A tryptophan exposed on a helix marked the binding site of the target, a bacterial STAS/SEC14 domain-containing protein.

Target sequence: MITTDHRANLVTVAVFGEFTLPDYKEFEELVNYKVKFEGSVNLLIDLREMAGFTLDVAWEEIKFSRQHAHDFGRIAVLTEDQWMTWSAWVSQLFVDAEVLVFHDEAEARAWLEAEEEAAR

Starting minibinder, 71 residues: NKLIKKAKIRIARKLVKEIKKKGNKLIRSRASFLEKLADRADEEEDVSEDIIEIILGLIIALRQLLAEANQ

A model of the two together, with the target as the first chain:
């Protein structure tokens, strides 16, 4: 199950339990919409309550990241999982975006808002 | 080029085997998951090299995690 929110050029997703392919497709549609109307999009991806994800979701995420390699400014990932942290750092090699991992939501949001205020 | 893609998939499988030999249950489970992604890339006739490189990068990241866990 996921929850989503969007405001200005920020898209937020929080995953609870299993991250399913229908959930991922809902997220993709929101991002595609925001990229179309805002150009560059920032992401807040909250994985703290994610229990797992399917092979289909992992495959789709890889393709989606490659498709949007230049459409993101800053990507904040909320997780305490070391593997997810290192996976996020590897993903930075394949997208033209700043990717940081946070344990604290307020820090992540402050970082995303700082980029928005700088208007780079 | 299919030959370059096949070579990279072979490297990915070799790295997974090395990780599984030294990894704990969790690391071995993650290695098996990444192996399935490599297998899917091998089955797709027109998969881009970029996708294979991402999968290989994730396997290398898991090897880094294994090295840190063994310290």
């Amino acid at each position: 199950m996921i929850t989503t929110d969007h405001r200005a050029n920020l898209v937020t997703v929080a995953v609870f339990g299993e991250f399913t392919l229908p959930d991922y497709k809902e997220f993709e549609e929101l991002v595609n919409y925001k990229v179309k109307f805002e150009g560059s999009v920032n992401l807040l991806i909250d994985l703290r309550e994610m229990a797992g994800f399917t092979l289909d979701v992992a495959w789709e995420e890889i393709k989606f990241s490659r498709q949007h390699a230049h459409d993101f400014g800053r990507i904040a990932v909320l997780t305490e999982d070391q593997w997810m942290t290192w996976s996020a750092w590897v993903s930075q090699l394949f997208v033209d975006a700043e990717v940081l991992v946070f344990h604290d939501e307020a820090e992540a949001r402050a970082w995303l808002e700082a980029e928005e205020e700088a208007a780079r | 080029n299919k030959l370059i893609k096949k070579a990279k998939i072979r490297i990915a499988r070799k790295l997974v085997k090395e990780i599984k030999k030294k990894g704990n249950k969790l690391i071995r489970s993650r290695a098996s998951f990444l192996e399935k992604l490599a297998d899917r890339a091998d089955e797709e006739e027109d998969v881009s090299e970029d996708i294979i490189e991402i999968i290989l990068g994730l396997i290398i990241a898991l090897r880094q995690l294994l090295a840190e866990a063994n310290q």

That tryptophan, W59, met the binder's second and third helices and the loop between them. Below, names such as W59 denote target residues, while "position" always refers to the binder. All structures and binding outcomes were computational estimates, and none was measured.

Trial 1 substituted E to F at position 44, in the loop against W59, and D to A at position 50, which formed a salt bridge with R66. Predicted affinity worsened. The variant could not be placed reliably, but losing the charge pair may have contributed.

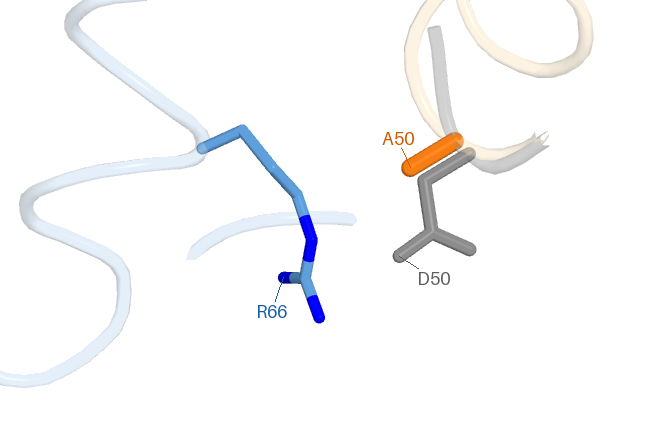
D to A at position 50 near R66, overlaid on the earlier pose, with the old side chain gray, the new orange and target residues blue. Dashes in these pictures mark polar contacts in a single prediction; the description keeps to bonds found in a majority of the models.

Trial 2 changed R to E at position 30 and R to S at position 40, whose arginines paired with D81 and D56, respectively. With both included, the binder was predicted to underperform the start. Its placement was uncertain, though neither replacement could offer those acids a positive charge.

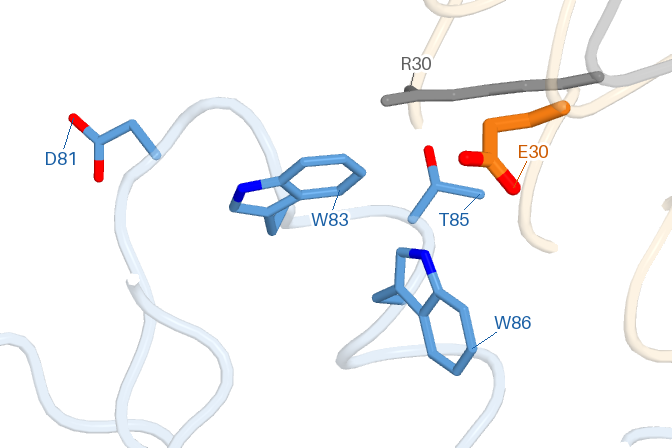
R to E at position 30, with D81, W83 and W86.

Trial 3 made E to W at position 44, beside W59, and Q to M at position 64, beside W86. Computed binding went down, and no dependable contacts emerged to explain why.

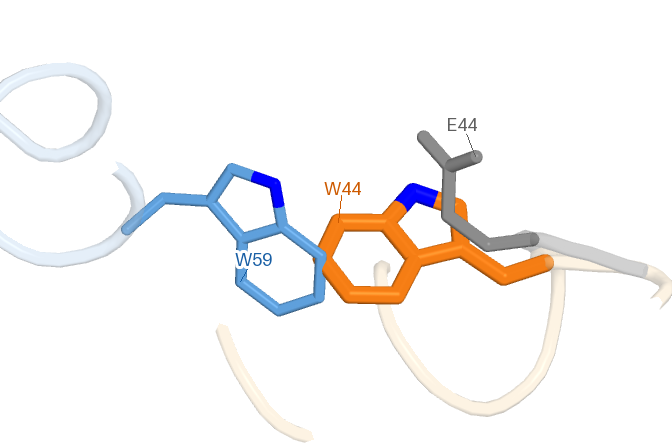
E to W at position 44 near W59, overlaid on the earlier pose.

Trial 4 altered the third helix: D to A at position 50, E to K at position 53 and I to V at position 54. The first had paired with R66, the others touched F94, and the isoleucine also met I62. The binder was expected to bind less tightly. Its geometry was unresolved, leaving the salt bridge only a suspect.

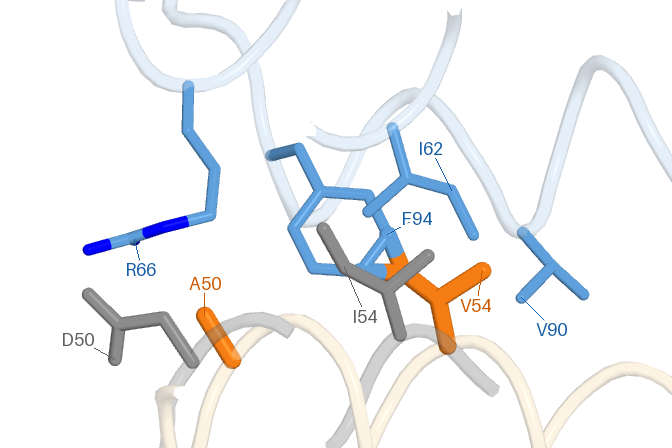
I to V at position 54 and D to A at position 50, with I62, R66 and F94.

Trial 5 combined F to Y at position 33, nestled against F53, T54, L55 and A58, with E to W at position 68, against W86. This variant was the weaker predicted binder. It found no clear placement; possibly the added hydroxyl suited that largely nonpolar patch poorly.

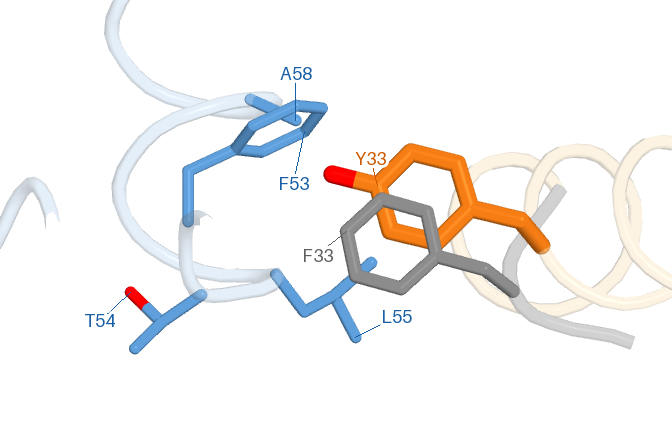
F to Y at position 33, with F53, T54, L55 and A58.

Trial 6 introduced A to I at position 41, against W59, and A to E at position 61, against W86. The modelled binder held the target less firmly. Larger side chains may have crowded the tryptophans, although no trustworthy structure showed this.

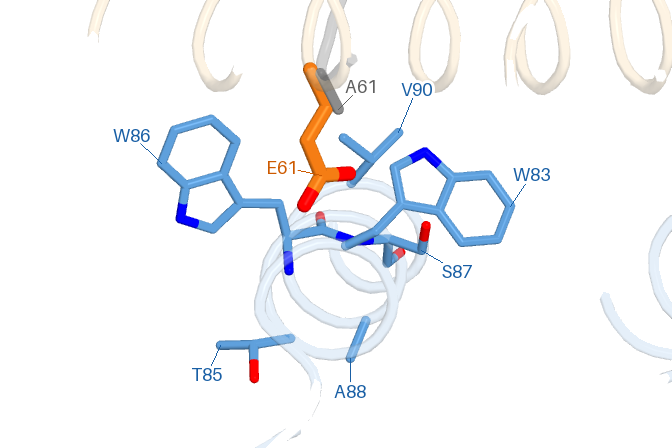
A to E at position 61 near W86 and V90, overlaid on the earlier pose.

Trial 7 made R to K at position 40, A to M at position 41 and I to M at position 54. Between them, the original residues touched D56, W59, I62 and F94. Predicted affinity fell. Lysine preserved the charge, but the complex was too uncertain to reveal a cause.

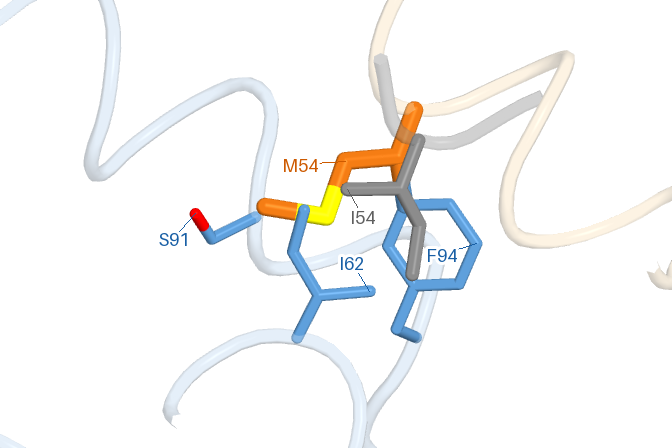
I to M at position 54, with I62, S91 and F94.

Trial 8 substituted L to Y at position 37, L to I at position 58 and A to T at position 61. The first had rested on L55, A58 and W59, the second on S87 and the third on W86. Carrying these, the binder was expected to trail the start. Its contacts were unclear, though isoleucine and threonine branch near the backbone and may have suited the helix less well.

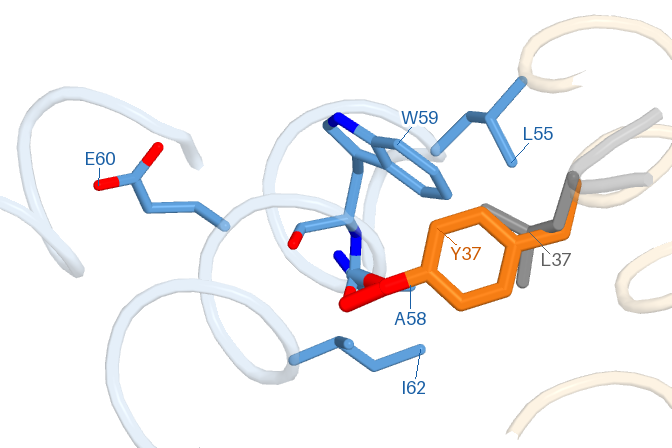
L to Y at position 37, with L55, A58 and W59.

Trial 9 paired E to R at position 53, against F94, with I to V at position 55, which only grazed W59 and I62. Computed binding declined, with no settled arrangement to account for it.

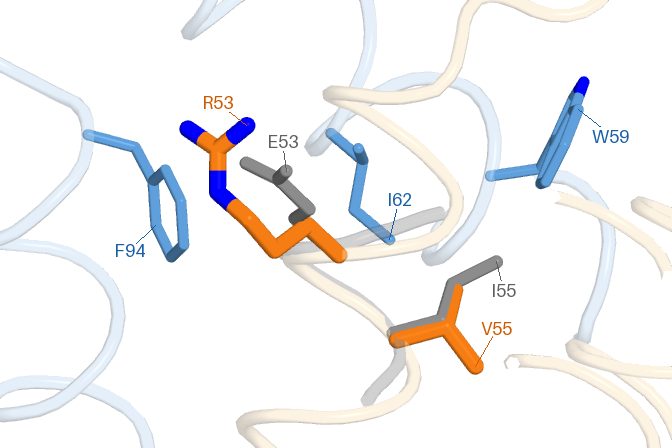
E to R at position 53 and I to V at position 55, with W59, I62 and F94.

Trial 10 made L to I at position 37, against L55, A58 and W59, and E to I at position 53, against F94. Looser binding was expected, so the start remained the best design so far. Leucine's shape may have mattered, but the variant's contacts could not be assigned.

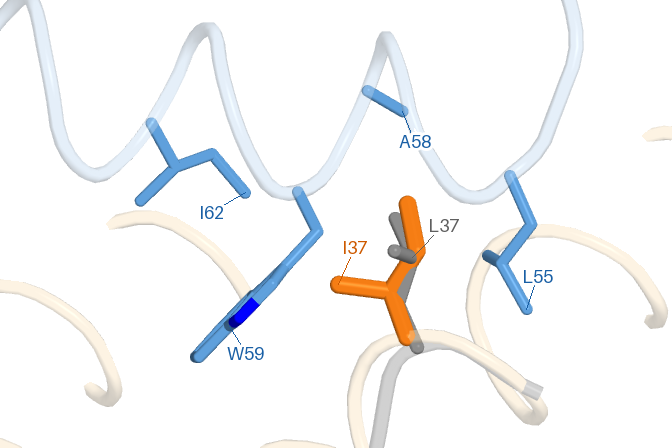
L to I at position 37, with L55, A58, W59 and I62.

Trial 11 changed R to M at position 30, which paired with D81 and leaned on W83, and I to V at position 52, which lacked steady target contact. The variant was the stronger predicted binder, and both substitutions were kept. Methionine lay against W83 and W86, while the isoleucine at position 51 gained contact with R66. Nonpolar packing on two rings plausibly outweighed the lost salt bridge, although the valine's share was not isolated.

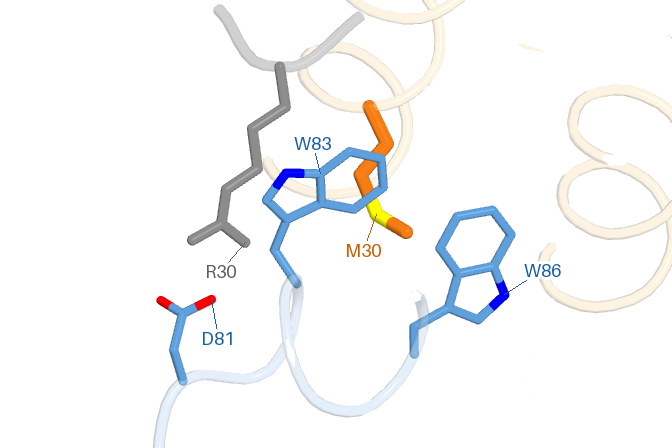
R to M at position 30, with D81, W83 and W86.

Trial 12 introduced R to Y at position 13, M to F at position 30 and I to G at position 54. The arginine had no consistent target contact, the methionine touched W83 and W86, and the isoleucine touched I62 and F94. The modelled binder held the target more firmly than the best design so far, and all three were carried forward.

Neither new ring made steady target contact in this model, and glycine merely brushed L93 and F94. Elsewhere, positions 33 and 58 gained packing against W86, and the glutamate at position 44 gained a hydrogen bond to W59. Position 50 stopped packing against R66, as did position 61 against V90. Removing bulk may have let the helices settle differently, but no single substitution could be credited.

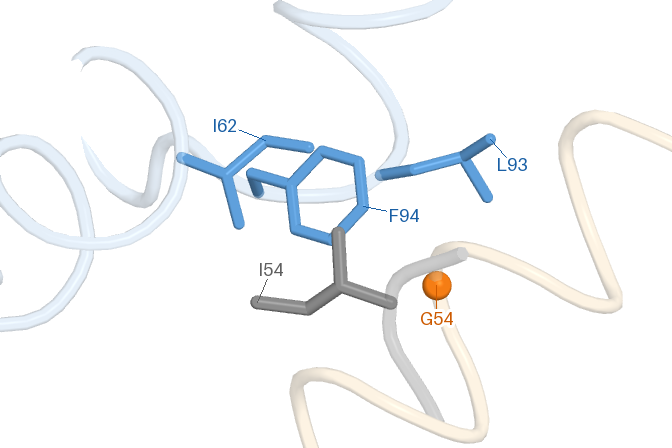
I to G at position 54, with I62, L93 and F94.

Trial 13 made N to S at position 1, at the chain's beginning, and L to I at position 15, in the first helix. Neither original residue steadily touched the target. Predicted affinity improved, and both were retained. The replacements also lacked steady contacts, leaving the gain unexplained.

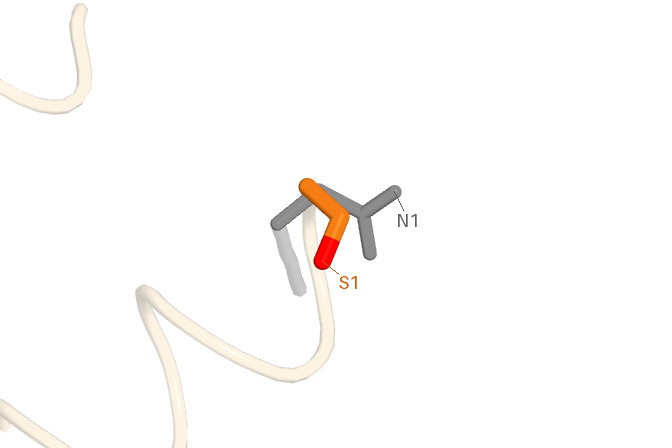
N to S at position 1, with no target residue close enough to draw.

Trial 14 combined R to K at position 40, which engaged D56 and W59, with G to M at position 54, lightly touching L93 and F94. With these included, the binder was predicted to fall far short of the best design so far. No reliable complex emerged. Methionine may have obstructed a close approach, or lysine may have replaced arginine's flat, charged group poorly.

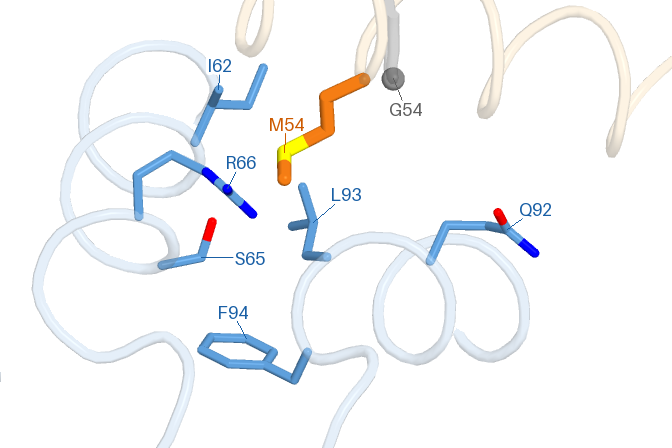
G to M at position 54, with I62, R66, L93 and F94.

Trial 15 substituted R to M at position 40, E to R at position 44 and L to V at position 58. The first two had touched W59 and paired with D56 and K63, respectively, while the leucine sat among W86, W89, L93 and F94. Computed binding dropped sharply. Placement was uncertain, but losing two charge pairs and shortening a well-packed side chain were plausible causes.

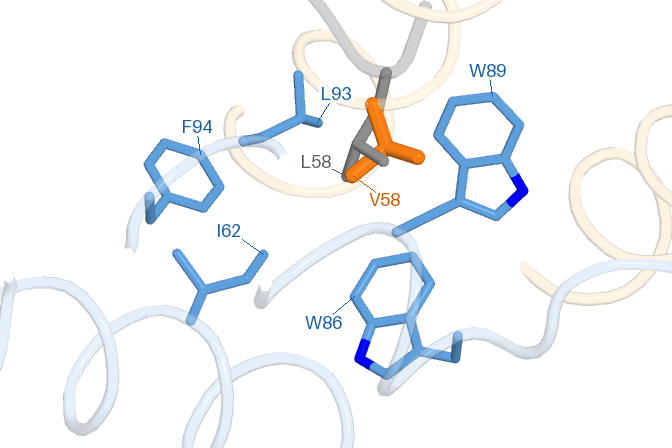
L to V at position 58, with W86, W89, L93 and F94.

Trial 16 made E to P at position 44, the partner of W59 and K63, and D to L at position 50, the partner of R66. The binder was expected to bind far less tightly. Its contacts were unresolved, though neither new side chain could form a salt bridge, and proline may have distorted the loop.

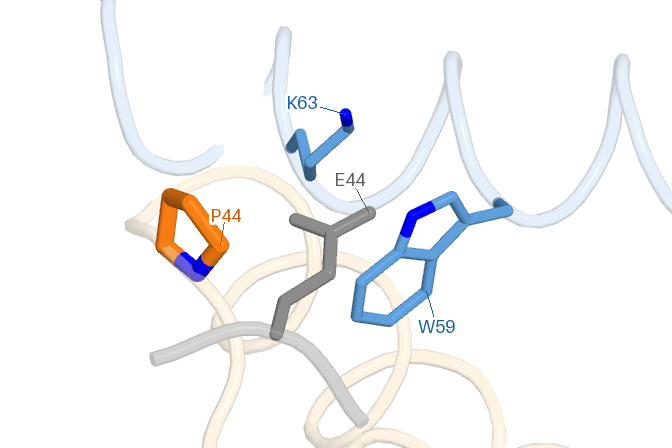
E to P at position 44 near W59 and K63, overlaid on the earlier pose.

The best design overall came from trial 13 and was predicted to bind far better than the start, with a confidently modelled interface. It carried serine at position 1, tyrosine at 13, isoleucine at 15, phenylalanine at 30, valine at 52 and glycine at 54.

Final sequence: SKLIKKAKIRIAYKIVKEIKKKGNKLIRSFASFLEKLADRADEEEDVSEDIVEGILGLIIALRQLLAEANQ

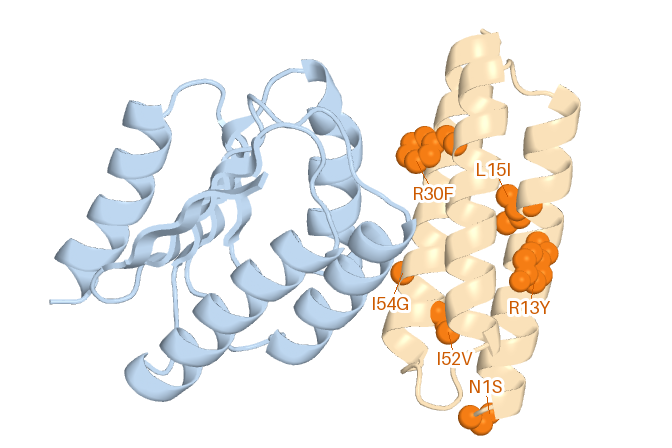
The final complex, with the target pale blue, the binder pale orange and side chains differing from the start as orange spheres.

The predictions favored a nonpolar binder face edged with complementary charges. In the final model, phenylalanine at position 30 reached W86 and W89, while phenylalanine at 33 and leucine at 37 covered L55 and A58. That leucine joined alanine at 41, valine at 47 and isoleucine at 51 around W59. Leucines at 58, 62 and 65 and alanine at 61 met W89. Arginine at 40, glutamate at 44 and aspartate at 50 paired with D56, K63 and R66, respectively.

Because substitutions always came in groups, individual preferences remained inferences. On balance, the predictions favored keeping those three charges, a nonpolar residue at position 30 and glycine at 54, while avoiding extra bulk at 41 and 61 or reshaping the side chains at 33, 37 and 58.